# A minibinder on the hydrophobic face of a DUF1559 protein

Target, a DUF1559 domain-containing protein from Planctomycetota: MATRPIFDGPGAPVSLRKDSAWGTYDSPTHYTYKGRTYTMNRNGLAGSFGLNGYLLDIPDRSQYEGAMPAAYGWRDLPHVANADTVPMFLDALRFDLWPNHVDAPASSEMGQLAGARMTQCCVNRHDGAVNCLFVDGSVRKVGLKELWTLKWHRSFNTAGPWTKAGGVLPYDWPQWMRPFKEY

Starting minibinder, 63 residues: SMLPEIADSLKEMAESGFDFDKSFIKILIKVLKRQLNKATSPEDKKAIESAIEALEKKLKEKS

Backbone model:
């Protein structure tokens, strides 16, 4: 169950305490998006689901979310190829998600706010899976190791180093993930 | 069913101060309407309709 924090002050991000629903947002009072700084609303943003950030309108030449190229963005949403493999909204510890195929998994089954970007949705909320809404409108559970096979952005390698096709070994996974289905 | 939880979360996000792109909101509404057409559970339908309403309000605010 997600909680709804209230953020009503200037300054650095306020880290939310994890709750019993395995969900939290770290929603800063000030937020930078598309090169602009915004003040979050008086109620803040809280929840247990996040958006695929690459579906947002990314400025042409800006590097985004830790130097992500703007070319990764889908830009032309009506013509998204393989839309049933493009995640739109899913279980997460952050309201906007920017995974890349080289991101390491979370060190904890409760996920990880600080770390590689995938760690923010690599969260064991549904017995080795997360709930996901896809761009084609389908809704299904996604295996935690399956996350690295989804087409998060235009240049995402769906056969990258954390997939069977990319050569991942069972022992490469952190111990808490080793029982889960390989992809 | 996972639809009520997803729909409720989208509603909360639509009611937030986050500056969603109009094109993104439009796609979310389209996706939710496809789910509404397939829904058979009253709980699913109510949650999806409430989320669509919140997103449509957000879209109008950006007009």

The site centered on the target's hydrophobic strand residues F49, L51, M88, F89, L133 and V139, bordered by loops. The binder covered it with its first two helices and the loop between them. All structures and binding outcomes described here were computed, not measured. Each candidate was built from the best design so far, called the reference, and compared with it.

## The V139 edge and the binder's loop

The first candidate carried L3A/Q35F. In helix 1, L3 had rested on target V139; in helix 2, Q35 had hydrogen-bonded to the backbone of target G137. As modeled, the swaps appeared to impair binding severely. No reliable bound arrangement emerged, so contacts could not explain the loss.

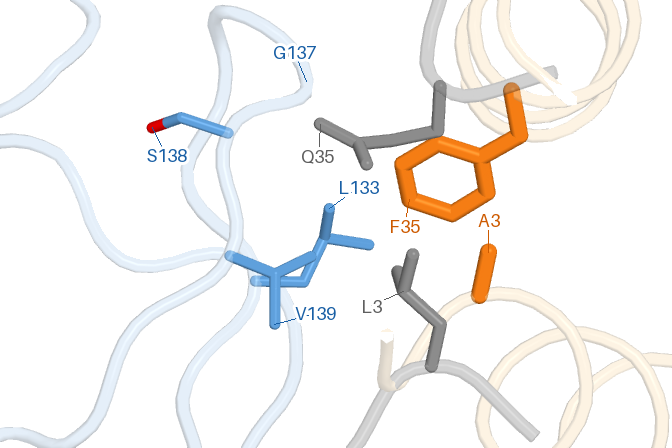
Q35F and L3A near target G137 and V139, with old side chains gray, new ones orange and target residues blue. Dashes in these pictures mark polar contacts in a single prediction; the text counts only contacts that most of the models share.

D19E/F20Q altered the binder's loop, where D19 had touched target Y38 and F20 target L51. Put simply, the binder was predicted to stick less tightly. E19 kept Y38 and added a backbone hydrogen bond to target Y31, while Q20 moved to target L56. Losing aromatic cover over L51 may have outweighed the new bond.

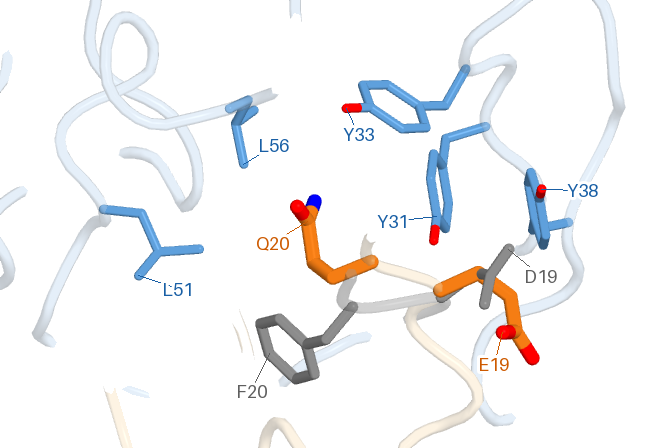
D19E and F20Q with target Y31, Y38, L51 and L56.

M2L replaced a helix 1 methionine lying against target N131, V139 and R140. Predicted binding after the swap: reduced, tentatively. Leucine touched the same residues, leaving the decline unexplained.

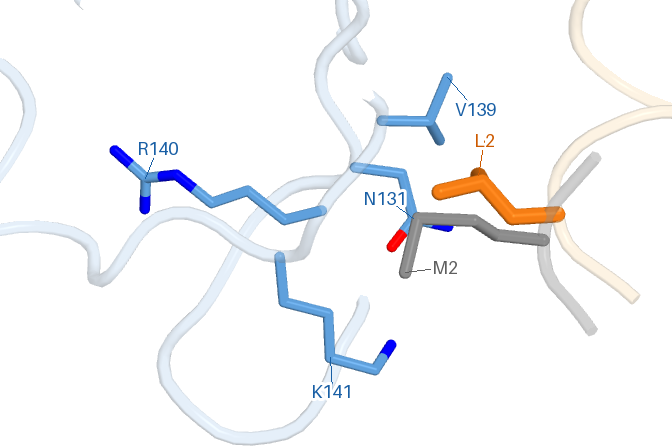
M2L beside target N131, V139 and R140.

## Helix 2 over L133 and M88

G17N/V31W changed a loop glycine that had grazed target N41 and a helix 2 valine seated on target L133 and G137. Carrying both, the binder was predicted to bind far worse than the reference. It could not be placed with confidence. Tryptophan may have been too bulky, though losing glycine's flexibility could also have mattered.

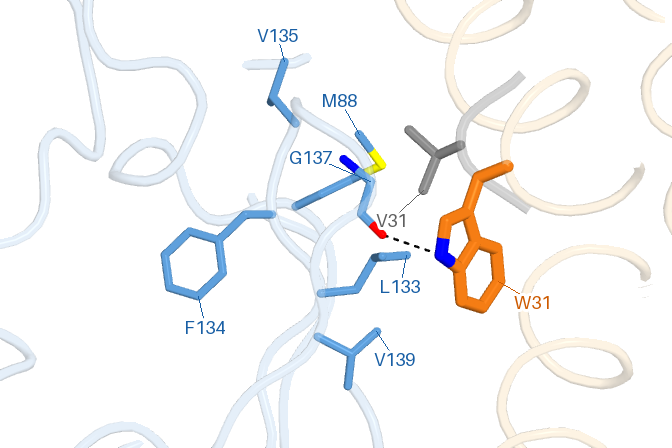
V31W among target M88, L133, G137 and V139.

L28Y replaced a helix 2 leucine resting on target M88. After this swap, the modeled binder likely bound much more loosely. Tyrosine reached target L51, M88 and F89 and hydrogen-bonded to the M88 backbone, but the binder shifted, and its L3 and F20 lost their packing. The larger ring apparently fitted only by displacing other contacts.

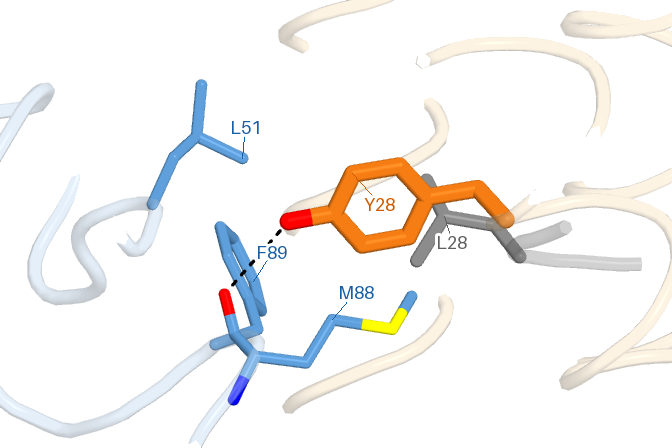
L28Y with target L51, M88 and F89.

## The rim of the site

E12N/S23Q was also made on the starting design, where E12 in helix 1 had only brushed target A46, and S23 in helix 2 target L77. In predicted binding, the variant was improved, and it became the reference. N12 hydrogen-bonded to the A46 backbone, Q23 still made little contact, and binder D21 lost its salt bridge to target K34. Amides suit exposed backbone, a plausible reason, although neither swap was tried alone.

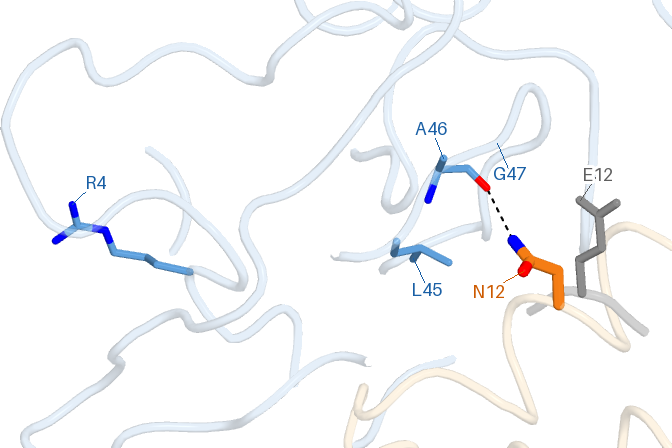
E12N beside target L45, A46 and G47.

In I27T/Q35H, the helix 2 isoleucine had lain against target L77 and M88, while Q35 had bonded to target G137 and touched V139. The modeled pair appeared to leave binding about the same and was not kept. T27 retained only M88, and H35 preserved the backbone bond. Binder F24 picked up L77, perhaps compensating for the smaller threonine.

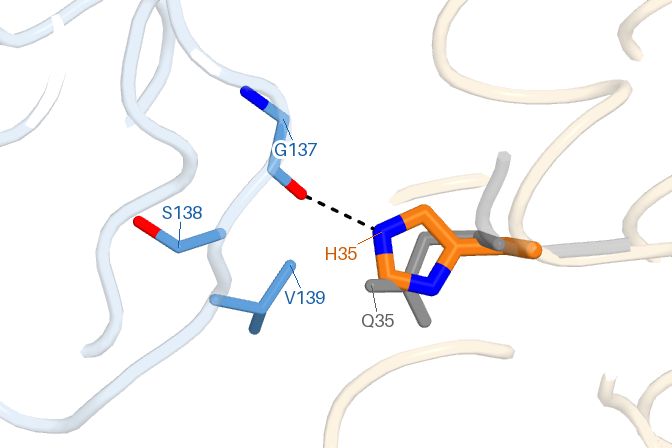
Q35H beside target G137, S138 and V139.

R34K exchanged a helix 2 arginine that had leaned on target D136 and hydrogen-bonded to its backbone. Put simply, the swap made the binder stick more tightly in the prediction, and it was carried forward. Lysine kept the bond, while binder Q23 gained one to the target L77 backbone, and binder F18 and F24 reached target L56 and L77, respectively. The slimmer cation may have let the binder settle more closely.

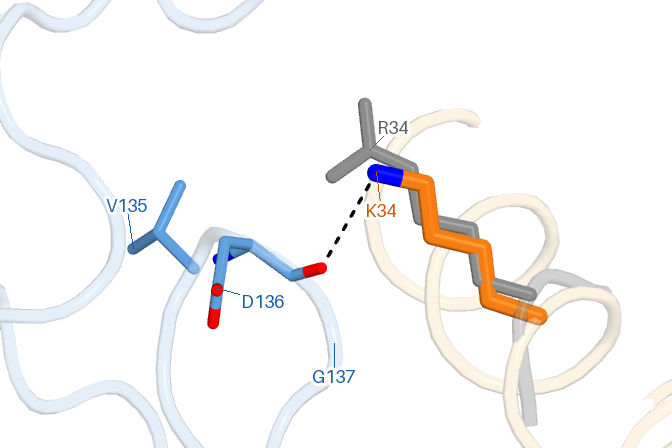
R34K with target V135, D136 and G137.

Q23P/Q35M removed glutamines that had bonded to the target backbone at L77 and G137, respectively. Computed binding after the swaps: unchanged, tentatively, so the reference stayed. The binder shifted and P23 made no lasting contact, while M35 lay against target L133, G137 and V139. New nonpolar packing may have offset the lost hydrogen bonds.

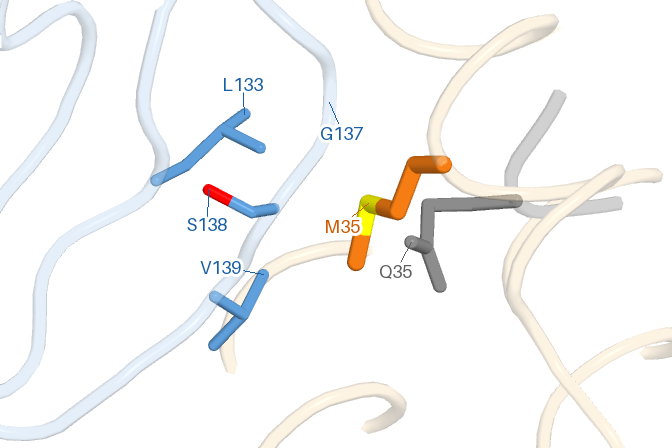
Q35M with target L133, G137 and V139.

## The hydrophobic center and its borders

M2Q/L10Y changed helix 1, where M2 had contacted target N131, V139 and R140, and L10 target F89. Carrying these swaps, the binder was expected to bind far worse than the reference. Q2 only skimmed target H126 and N131, while Y10 touched target F89 and L133. Either lost methionine packing or a crowded tyrosine could have been responsible.

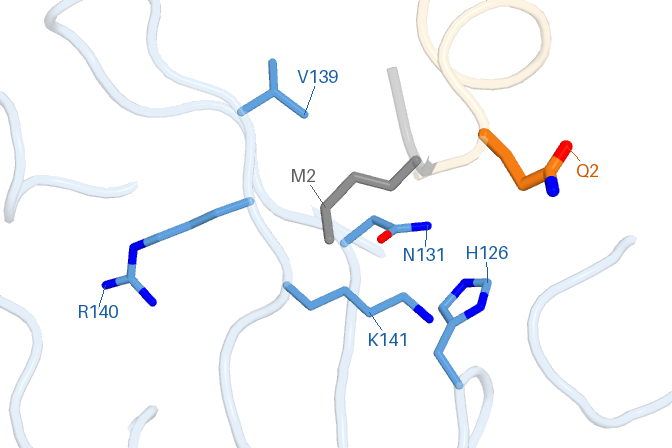
M2Q near target H126, N131, V139 and R140.

F18W/L28N replaced a loop phenylalanine spanning target Y38, L56 and F95, along with the leucine on target M88. Afterward, the modeled binder likely bound much more loosely. W18 kept only F95; N28 still met M88. Reduced loop packing and a polar amide in oily surroundings were both plausible costs.

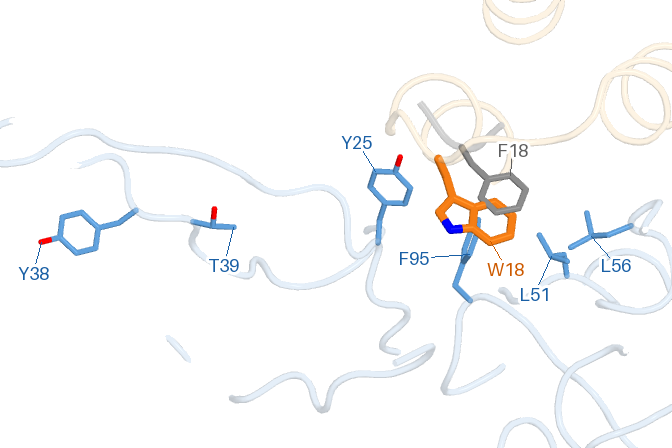
F18W among target Y38, L56 and F95.

Q35S/P42E shortened the glutamine at target G137 and V139 and replaced a helix 3 proline that had no stable target contact. In computed binding, the variant was essentially unchanged, and it was set aside. Serine kept the G137 backbone bond, suggesting that a small polar group could suffice, while E42 stayed out of the interface.

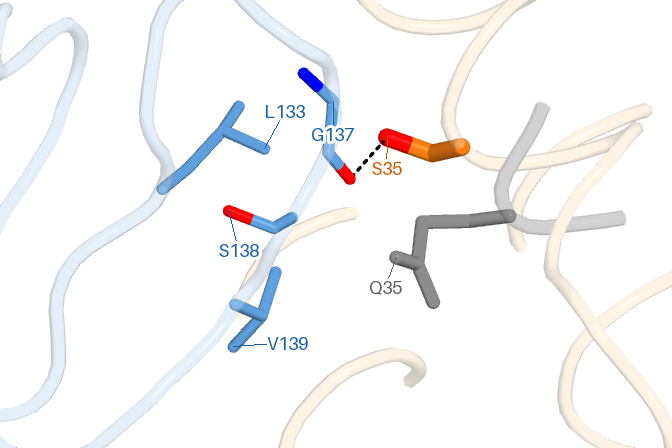
Q35S near target G137, S138 and V139.

F24Q removed a helix 2 ring nestled among target L51, L55, L77 and M88. This swap, as modeled, appeared to impair binding. Glutamine touched only target L56, and new contacts from neighboring binder residues apparently could not replace a ring filling that hydrophobic hollow.

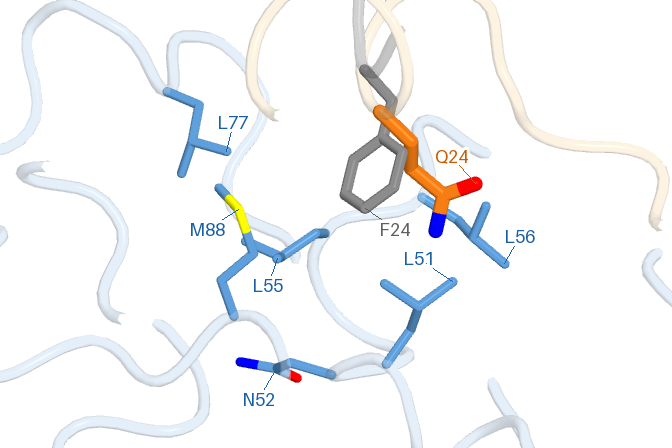
F24Q among target L51, L55, L56, L77 and M88.

L10R/F20H replaced the binder residues that had covered target F89 and L51, respectively. Put simply, the binder was predicted to stick far less tightly. No dependable placement was found, so the cause remained uncertain, though burying arginine's charge on a nonpolar surface is generally costly.

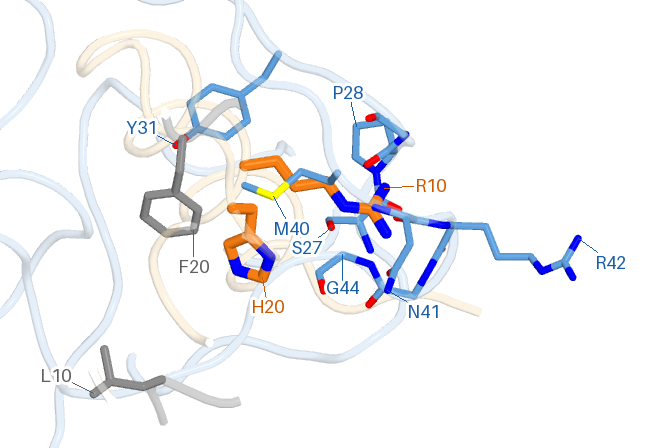
F20H and L10R, with the variant laid onto the earlier design's pose, near target Y31, M40, N41 and R42.

## Around G137 and back across the strands

Q35I acted alone on the glutamine that had bonded to target G137 and touched V139. Predicted binding after the swap: sharply reduced, tentatively. Isoleucine touched G137 without the bond, and binder Q23 lost its hold on target L77 and P78. The methionine candidate had tolerated similar losses, so isoleucine's rigid, β-branched shape was the likelier problem.

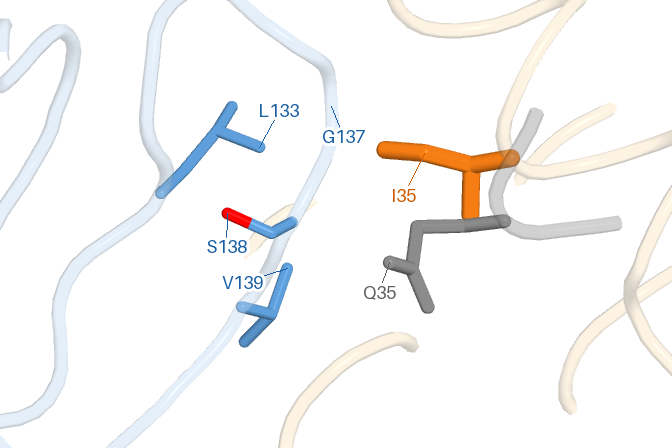
Q35I with target L133, G137 and V139.

M2P/V31A trimmed the methionine on target N131, V139 and R140 and the valine on target L133 and G137. Carrying both, the binder was predicted to bind better than the reference, and replaced it. P2 kept only N131 and A31 only L133, while binder F18 gained target L51 and binder K34 gained target G137. Alanine may have allowed a closer approach, and proline often suits a helix's start, but their contributions were not separated.

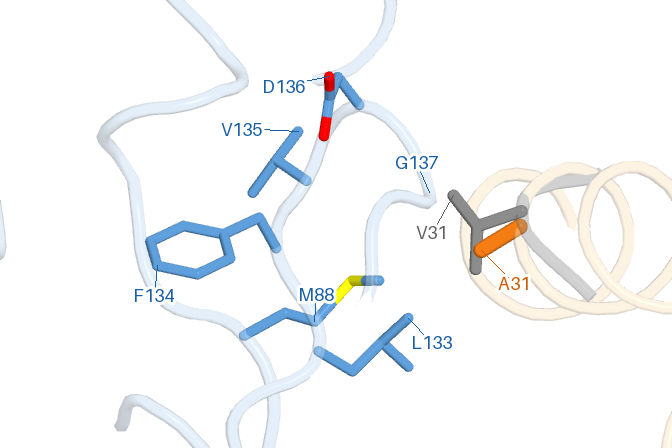
V31A near target M88, L133 and G137.

F24Y/A31F added a hydroxyl to the ring among target L51, L55, L56, L77 and M88 and enlarged the alanine on target L133. After these swaps, the modeled binder likely bound far more loosely. Y24 kept its packing and bonded to the target backbone at N52 and M88, while F31 extended to target G137 and V139. Binder Q23 and K34 lost their backbone bonds, suggesting that added bulk had unsettled helix 2.

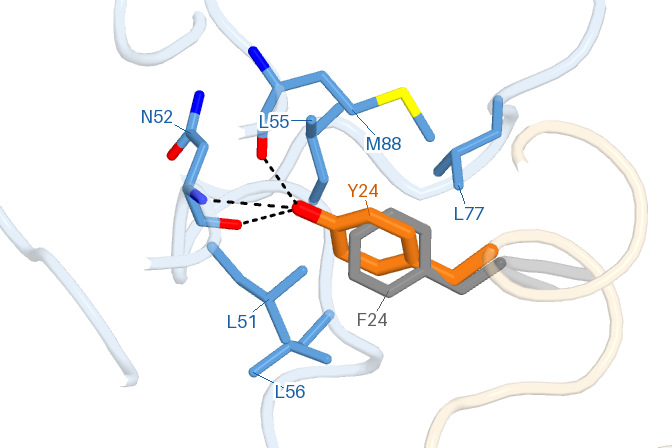
F24Y among target L51, N52, L77 and M88.

P2A/L10F changed the proline on target N131 and the leucine on target F89. In predicted binding, the variant was greatly impaired. A2 kept N131, and F10 touched target L133 as well as F89, but binder M13 and F18 lost target L51, and F24 lost target L56. The ring may have propped the interface apart, although removing proline could have contributed.

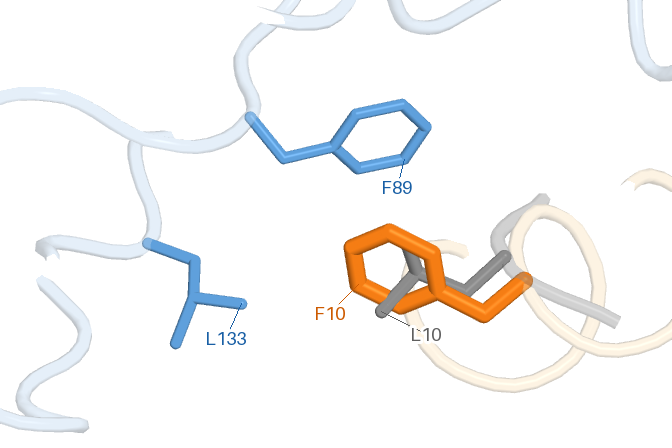
L10F with target F89 and L133.

## The interface as a whole

The best design carried M2P/E12N/S23Q/V31A/R34K. Its interface was modeled with confidence, and it was predicted to bind far better than the starting design.

Final sequence: SPLPEIADSLKNMAESGFDFDKQFIKILIKALKKQLNKATSPEDKKAIESAIEALEKKLKEKS

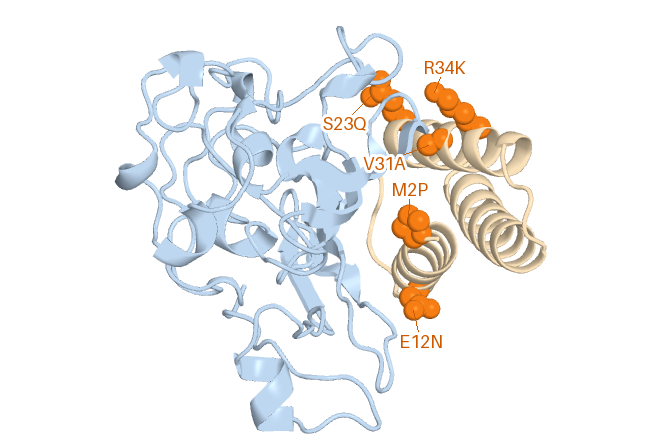
The final complex, with the target pale blue, the binder pale orange and side chains that differ from the start as orange spheres.

The predictions favored a hydrophobic center, with binder I6, L10 and M13 on target F89, binder F18 and F20 on target L51, and binder F24 and L28 on target M88. Single swaps supported phenylalanine over glutamine at 24 and leucine over tyrosine at 28. Paired swaps pointed, less firmly, to leucine at 10, alanine at 31 and proline at 2.

At the rim, they favored polar side chains able to reach target backbone: most clearly lysine at 34, which also formed a salt bridge with target D136 in the final model, and amides at 12 and 23. Position 35 accepted glutamine and, within paired swaps, histidine, serine or methionine. The predictions argued against isoleucine there, against aromatic bulk at 10, 28 or 31, and against polar replacements in the center, even where these brought new hydrogen bonds.